# Substitutions in a minibinder against the cysteine ABC transporter ATP-binding protein

The target is the cysteine ABC transporter ATP-binding protein.

Target sequence: MKFLKFLSLSLFLFLAACGGYPIETNMSQEVANFNFTTQDNESLSLKDLEGEWWIADFIFTNCTTVCLPMTHNMSQLQSKLKEENLDVKLVSFSVDPEFDSPEVLKQYGESYEADFTNWSFLTGYDFDTIKELSIKSFKNLVVEPKEDDQVMHGTSFFLVSPEGEVIKNYSGVDATEIDSIVADLKELN

Starting minibinder sequence: SELYRRLVAYLDADEYEEARPVLKEILRQNMGIHSEKQQDAVADDLFEEMKKDEDMYDAILDILRGQ

Predicted structure:
Amino acid sequence: MKFLKFLSLSLFLFLAACGGYPIETNMSQEVANFNFTTQDNESLSLKDLEGEWWIADFIFTNCTTVCLPMTHNMSQLQSKLKEENLDVKLVSFSVDPEFDSPEVLKQYGESYEADFTNWSFLTGYDFDTIKELSIKSFKNLVVEPKEDDQVMHGTSFFLVSPEGEVIKNYSGVDATEIDSIVADLKELN
Amino acid sequence: SELYRRLVAYLDADEYEEARPVLKEILRQNMGIHSEKQQDAVADDLFEEMKKDEDMYDAILDILRGQ
């Protein structure tokens, strides 16, 4: 009788730990393991991000099209996170890793006044690696047309939980969504 | 949108020849890709990924359904 009560309580706590989030969510994807290179030639892995809330996007430095506002909007998000004293990491994956070396990414981030203490720009992989990660883990389409240096990719920001689960996306090209992201992060911190 | 729903219907039926012109229309109208050679290169890449890997097929189809 007492042993069954302990087992039932333990099972109930286990189920409660798998409960939902206090915000509306629209995704449930596990981020695949990665270990990539930052703009400072340091490693950053999924394991390094465990225990952290983080926002991901997919970018490249030669973008001249619809993705142009993304890094500006991420910079505005970083400023708002700082204003609100929210401990959230930002991770920008390059989808053009052959061109986007660590030095190129560092200069790119500097041009948007990025604070690299909580914003990392990643490279150090091949295109097929980031295409697979983007599509399978983030449901973010990535295609490279052979005759154009413009990589076709989705323009969303992705909210990733401390457990490595992608739980929500937002428009990365609609600056009005920044307030929604901050509001959600306030509910989660 | 209607174009994405038509695309998904063809891909779900493994009708890639019928899917190709629908995808090329999406690329032209929604993404501003007007070169037929570029449109065909995108379609070739996308369909090859879908044919080679069941997990990629499911992921790509799910992405397109959300459009």

All structures and binding outcomes here are computed predictions, not experimental measurements.

## Step 1: Glutamate in place of Met31, histidine in place of Ile63

In the starting design, the first baseline, binder Met31 rests against target Met152, and Ile63 against target Ile135, Lys139, Asn140 and Leu141. The variant ranks far worse and is discarded. It cannot be placed reliably on the target. Losing hydrophobic contact is a plausible cause, though either substitution could be responsible.

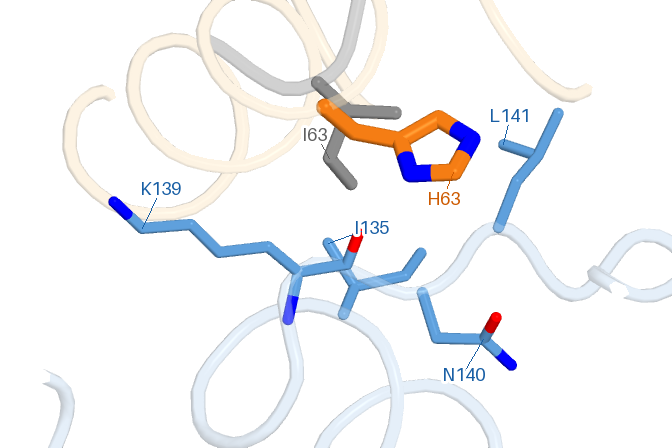
Histidine (orange) in place of binder Ile63 (gray), with target Ile135, Lys139, Asn140 and Leu141 (blue). Each close-up shows one of several predicted models, with close polar atoms joined by dashes; the text goes by what most predictions agree on, which may be fewer bonds.

## Step 2: Glutamine in place of Arg65

Arg65, in the binder's fourth helix, makes no lasting contact with the target. The predicted effect is large and positive, and this variant becomes the baseline. Gln65 makes no lasting contact either, but binder Met31 now meets target Leu141. The benefit may be indirect, since the contacts hardly explain its size.

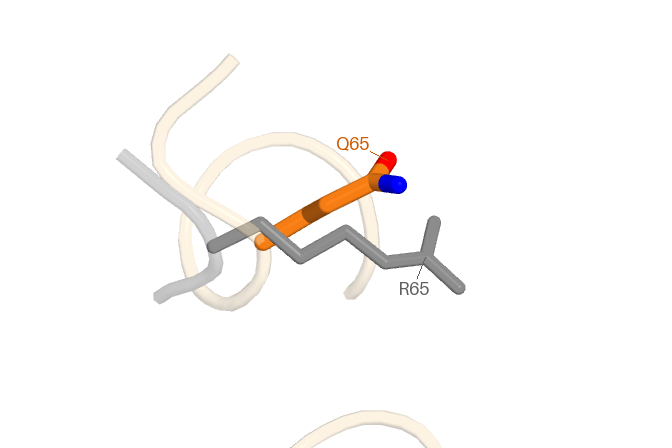
Glutamine in place of binder Arg65, with no target residue near enough to draw.

## Step 3: Aspartate in place of Ser35, lysine in place of Met50

Neither Ser35, in a binder loop, nor Met50, in the third helix, steadily touches the target. The pair comes out far ahead in the prediction and joins Gln65 in the baseline.

Both new residues also stay off the target, yet the interface shifts. Binder Gln38 gains target Met152, Ile60 gains target Ile135, and Val42 trades target Val143 for Leu141. Binder Glu49 stops packing against target Lys131 but keeps their salt bridge, and Asp53 no longer lies near the like-charged target Glu132. Better hydrophobic seating and less repulsion may explain the gain.

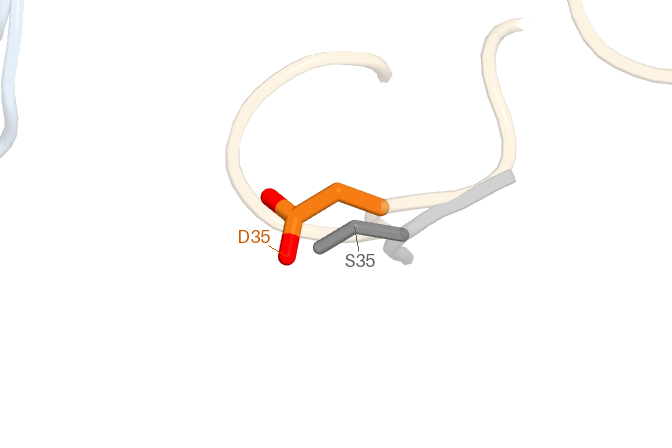
Aspartate in place of binder Ser35, with the old binder overlaid on the new pose and no target residue in range.

## Step 4: Tyrosine in place of Gln38, alanine in place of Ile60

Binder Gln38 lies against target Met152, and Ile60 against target Ile135. This variant ranks worse, so the baseline stands. Tyr38 contacts target Val151, Met152 and His153 and hydrogen-bonds to the target backbone at Leu141, His153 and Gly154. However, Ala60 only grazes target Ile135, and binder Ile33 and Val42 lose target Met152. The lost packing may outweigh the new bonds.

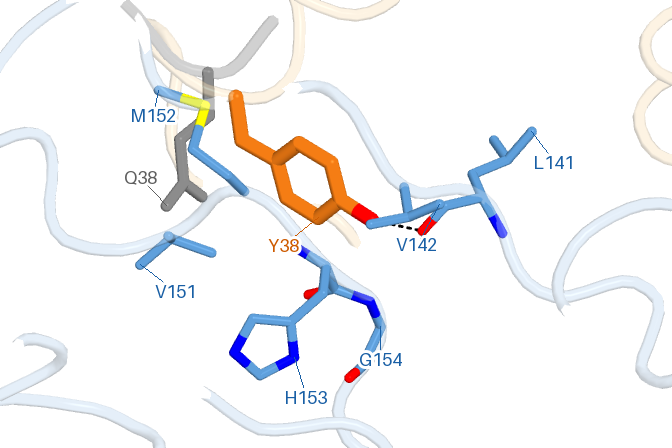
Tyrosine in place of binder Gln38, with target Leu141, Val142 and Val151 through Gly154.

## Step 5: Leucine in place of both Ala59 and Ile63

Binder Ala59 brushes target Ile135 and Lys136, while Ile63 sits against target Ile135, Lys139 and Leu141. The pair is predicted to weaken binding greatly and is dropped. Leu59 leans on target Lys136, and Leu63 keeps target Lys139 and Leu141, but both Leu63 and binder Met56 lack the contact with target Ile135. Side-chain shape, beyond hydrophobicity alone, seems to matter here.

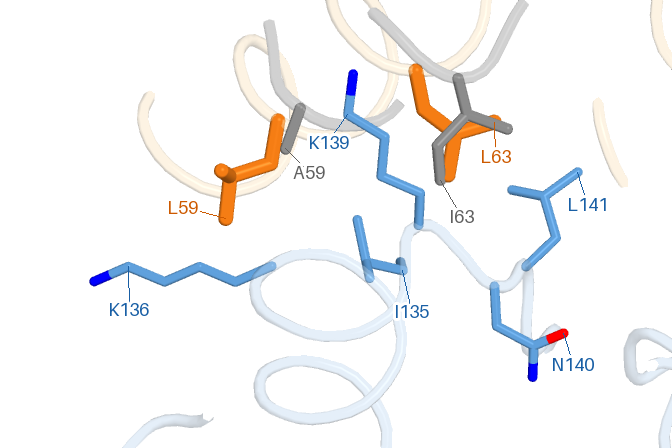
Leucine in place of binder Ala59 and Ile63, with target Ile135, Lys136, Lys139, Asn140 and Leu141.

## Step 6: Serine in place of His34

His34 occupies a binder loop and has no steady partner on the target. The ranking is essentially unchanged, and His34 stays. Serine finds no partner either, suggesting that this side chain contributes little.

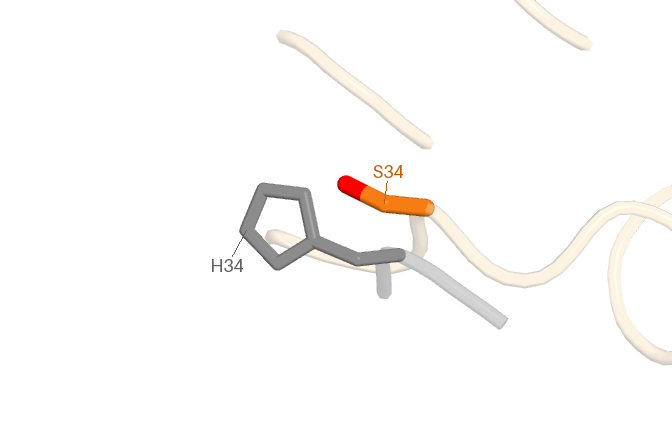
Serine in place of binder His34, with no target residue close enough to show.

## Step 7: Valine in place of both Ile33 and Met56

Binder Ile33 reaches target Met152 from a loop, and Met56, in the fourth helix, touches target Glu132 and Ile135. The predicted effect is negative, and neither substitution is kept. Val33 preserves its contact, whereas Val56 loses target Glu132 and scarcely reaches Ile135. Valine may be too short at position 56, although it is not tested there alone.

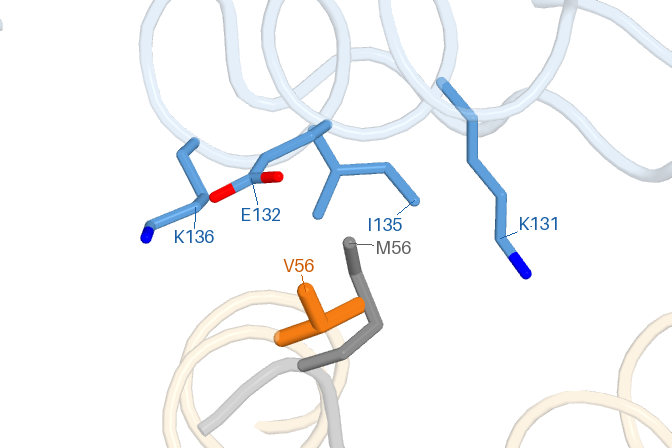
Valine in place of binder Met56, with target Lys131, Glu132, Ile135 and Lys136.

## Step 8: Phenylalanine in place of Lys50

Binder Lys50, introduced in step 3, has no persistent target contact. The variant comes out far behind in the prediction, so lysine remains. Phe50 also stays off the target, but several shifts from step 3 reverse. Binder Val42 returns from target Leu141 to Val143, Glu49 again lies against target Lys131, and Asp53 again approaches target Glu132. Methionine and phenylalanine share this arrangement, suggesting that a hydrophobic residue here encourages a less favorable fit.

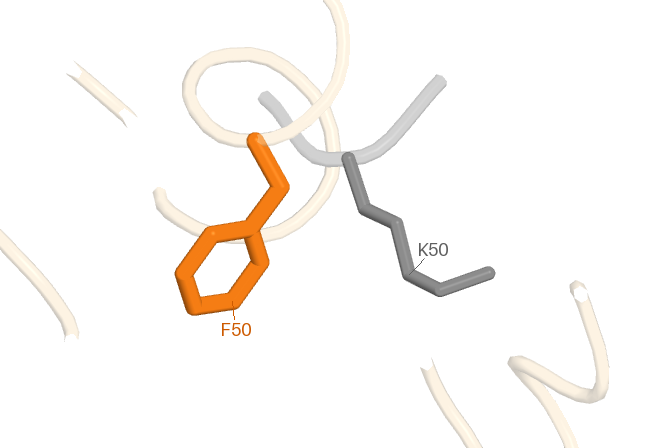
Phenylalanine in place of binder Lys50, with no target residue within drawing range.

## Step 9: Alanine in place of Leu27, aspartate in place of Ala59

Leu27, in the binder's second helix, skims target Leu141, as Ala59 does target Ile135 and Lys136. The pair ranks worse and is set aside. Asp59 forms a salt bridge with target Lys136 and Ile60 gains target Leu141, but Ala27 falls out of contact and Val42 loses target Met152. Shortening Leu27 may loosen the binder's packing, or aspartate may destabilize its helix.

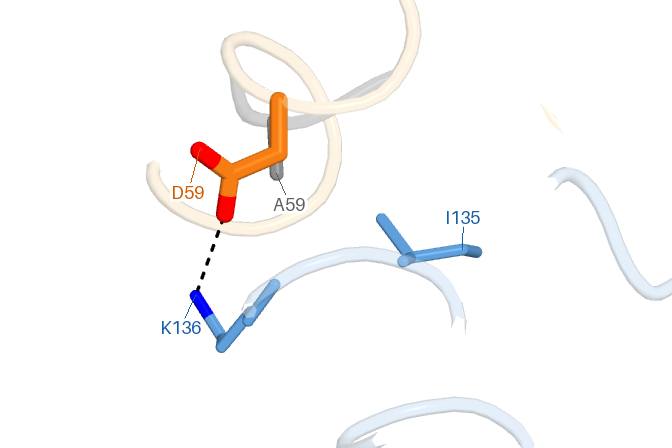
Aspartate in place of binder Ala59, with target Ile135 and Lys136.

## Step 10: Tyrosine in place of Glu49

Binder Glu49 forms a salt bridge with target Lys131. The predicted effect is neutral, and the baseline keeps glutamate. Tyr49 lies along the same lysine and hydrogen-bonds to it, while contacts around target Val143, Met152 and Lys136 reshuffle. The gains and losses apparently balance.

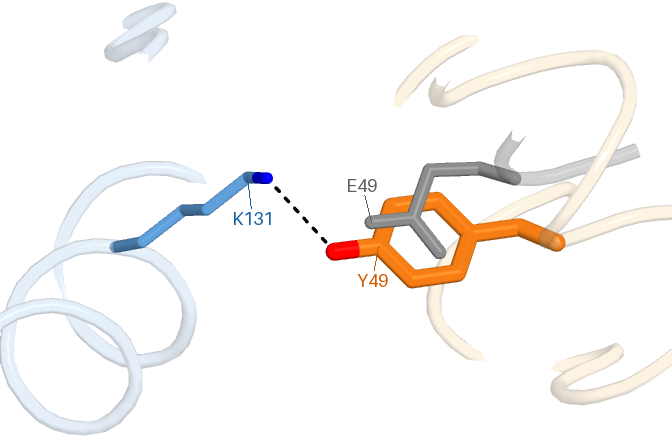
Tyrosine in place of binder Glu49, with target Lys131.

## Step 11: Leucine in place of Val42, phenylalanine in place of Ile63

Binder Val42 contacts target Leu141 and Met152, and Ile63 spans target Ile135, Lys139 and Leu141. Together the substitutions are predicted to weaken binding sharply, and both are dropped. Leu42 adds target Val143, but Phe63 retains only target Leu141. Binder Met31 loses that leucine, and Asp45 loses target Val143. The larger side chains may crowd out their neighbors.

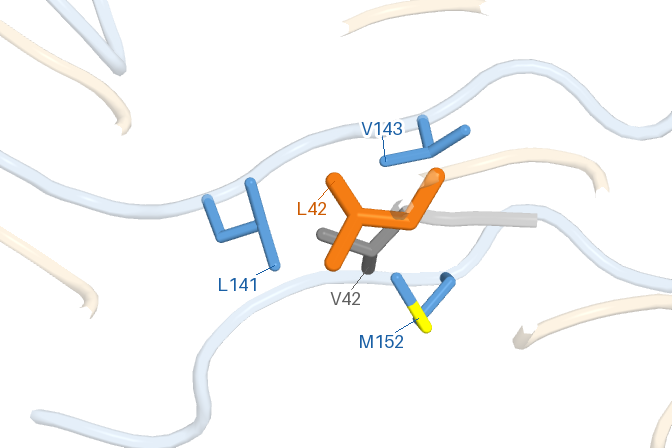
Leucine in place of binder Val42, with target Leu141, Val143 and Met152.

## Step 12: Arginine in place of Lys37

In the baseline, Lys37 of the binder's third helix has no stable target contact. The variant comes out about level in the prediction and is not adopted. Arg37 forms a salt bridge with target Asp149, whose benefit may be offset by the cost of shedding water and immobilizing a flexible side chain.

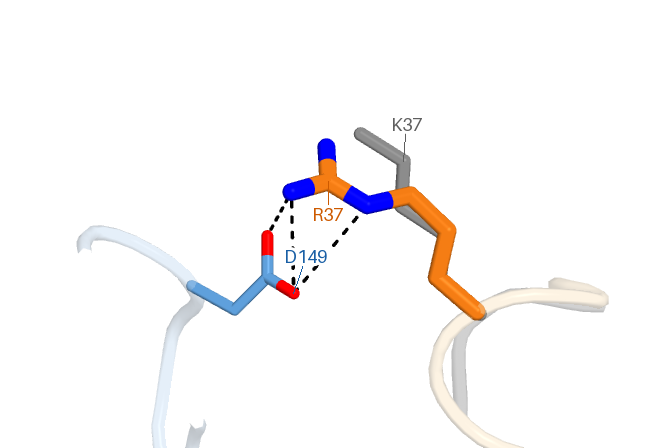
Arginine in place of binder Lys37, with target Asp149.

## Step 13: Valine in place of Ala59, asparagine in place of Asp62

Binder Ala59 lightly touches target Ile135 and Lys136, and Asp62 pairs with the charge of target Lys139. The predicted effect is strongly negative, leaving the baseline unchanged. Val59 presses against both its target neighbors, and binder Asp55 and Met56 engage target Lys136. However, Asn62 loses the salt bridge, Ile63 loses target Ile135, and Val42 loses target Leu141. The missing charge, the added bulk or both could be responsible.

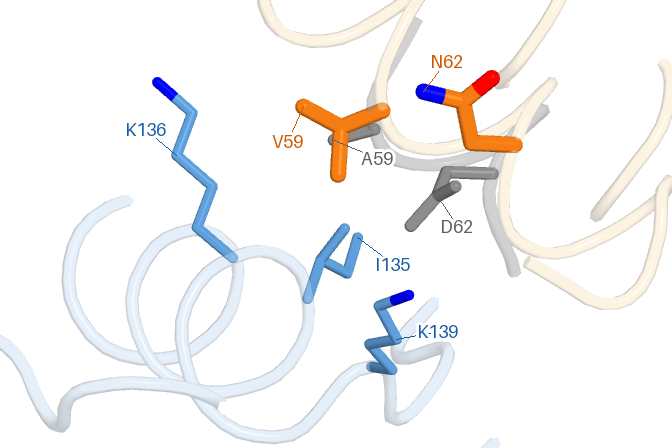
Valine and asparagine in place of binder Ala59 and Asp62, with target Ile135, Lys136 and Lys139.

## Step 14: Aspartate in place of Ile63

Binder Ile63 nestles against target Ile135, Lys139 and Leu141. Aspartate ranks worse, so isoleucine stays. Asp63 keeps the first two contacts and adds a salt bridge to target Lys139, but loses Leu141. Binder Asp55 and Ala59 also engage target Lys136, and Asp62 gains a backbone hydrogen bond with target Lys139. These additions apparently cannot repay the cost of putting a charge beside a hydrophobic patch.

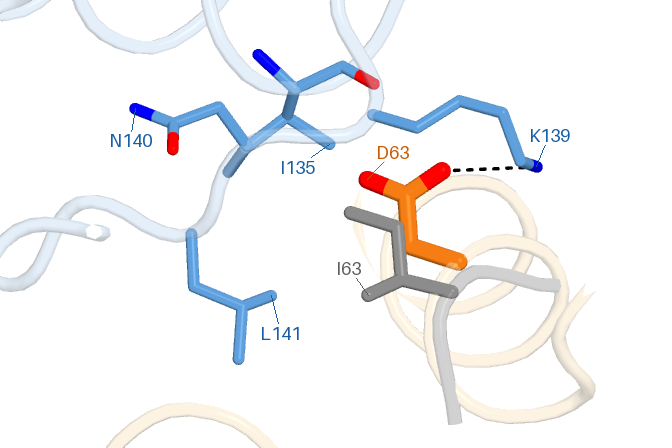
Aspartate in place of binder Ile63, with target Ile135, Lys139, Asn140 and Leu141.

## Step 15: Glutamate in place of Asp45, arginine in place of Ala59

Binder Asp45 forms a salt bridge with target Lys131 and touches target Val143, while Ala59 just reaches target Ile135 and Lys136. The variant ranks far worse and is not kept. Glu45 retains both partners. Arg59 rests against target Lys136 and hydrogen-bonds to its backbone, and binder Asp55 and Met56 also engage that lysine. The contacts do not explain the decline, though arginine's bulk and positive charge may sit poorly beside a lysine.

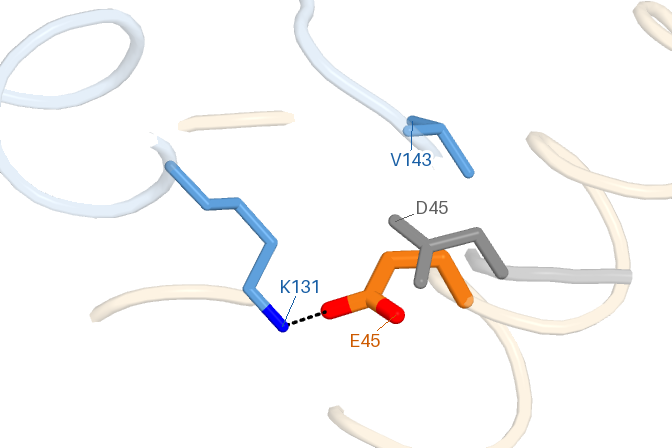
Glutamate in place of binder Asp45, with target Lys131 and Val143.

## The design with Asp35, Lys50 and Gln65

The best design overall is the baseline from step 3. It ranks far better than the start, and its interface is predicted with confidence.

Final sequence: SELYRRLVAYLDADEYEEARPVLKEILRQNMGIHDEKQQDAVADDLFEEKKKDEDMYDAILDILQGQ

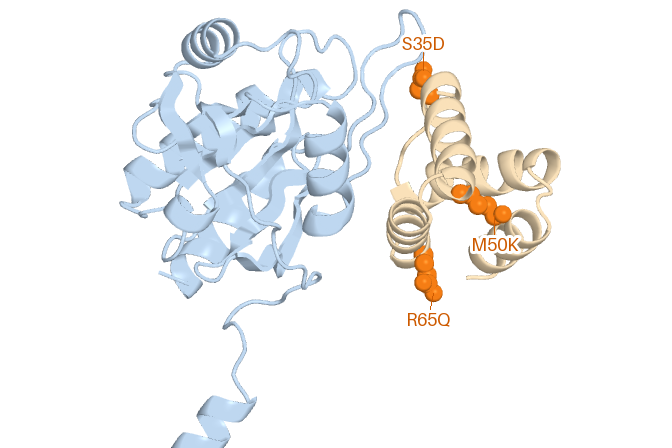
The final complex, with the target pale blue, the binder pale orange and the substituted side chains as orange spheres.

The predictions favor a binder that covers the target's hydrophobic side chains. Binder Met56, Ile60 and Ile63 cover target Ile135; Met31, Val42 and Ile63 cover target Leu141; and Ile33, Gln38 and Val42 cover target Met152. Around them, acidic binder residues meet lysines: Asp45 and Glu49 pair with target Lys131, Asp62 with target Lys139, and Asp44 with target Lys146. Tyrosine serves about as well at position 49.

Away from direct contact, the predictions favor glutamine at binder position 65 and lysine over a hydrophobic residue at 50, while the separate contribution of Asp35 is unknown. They favor isoleucine over aspartate at 63. On the less certain evidence of paired substitutions, they also discourage other shapes at 63, enlarging Ala59, shortening Met56 or Ile60, and neutralizing Asp62. Above all, they favor preserving hydrophobic packing over adding salt bridges or hydrogen bonds at its expense.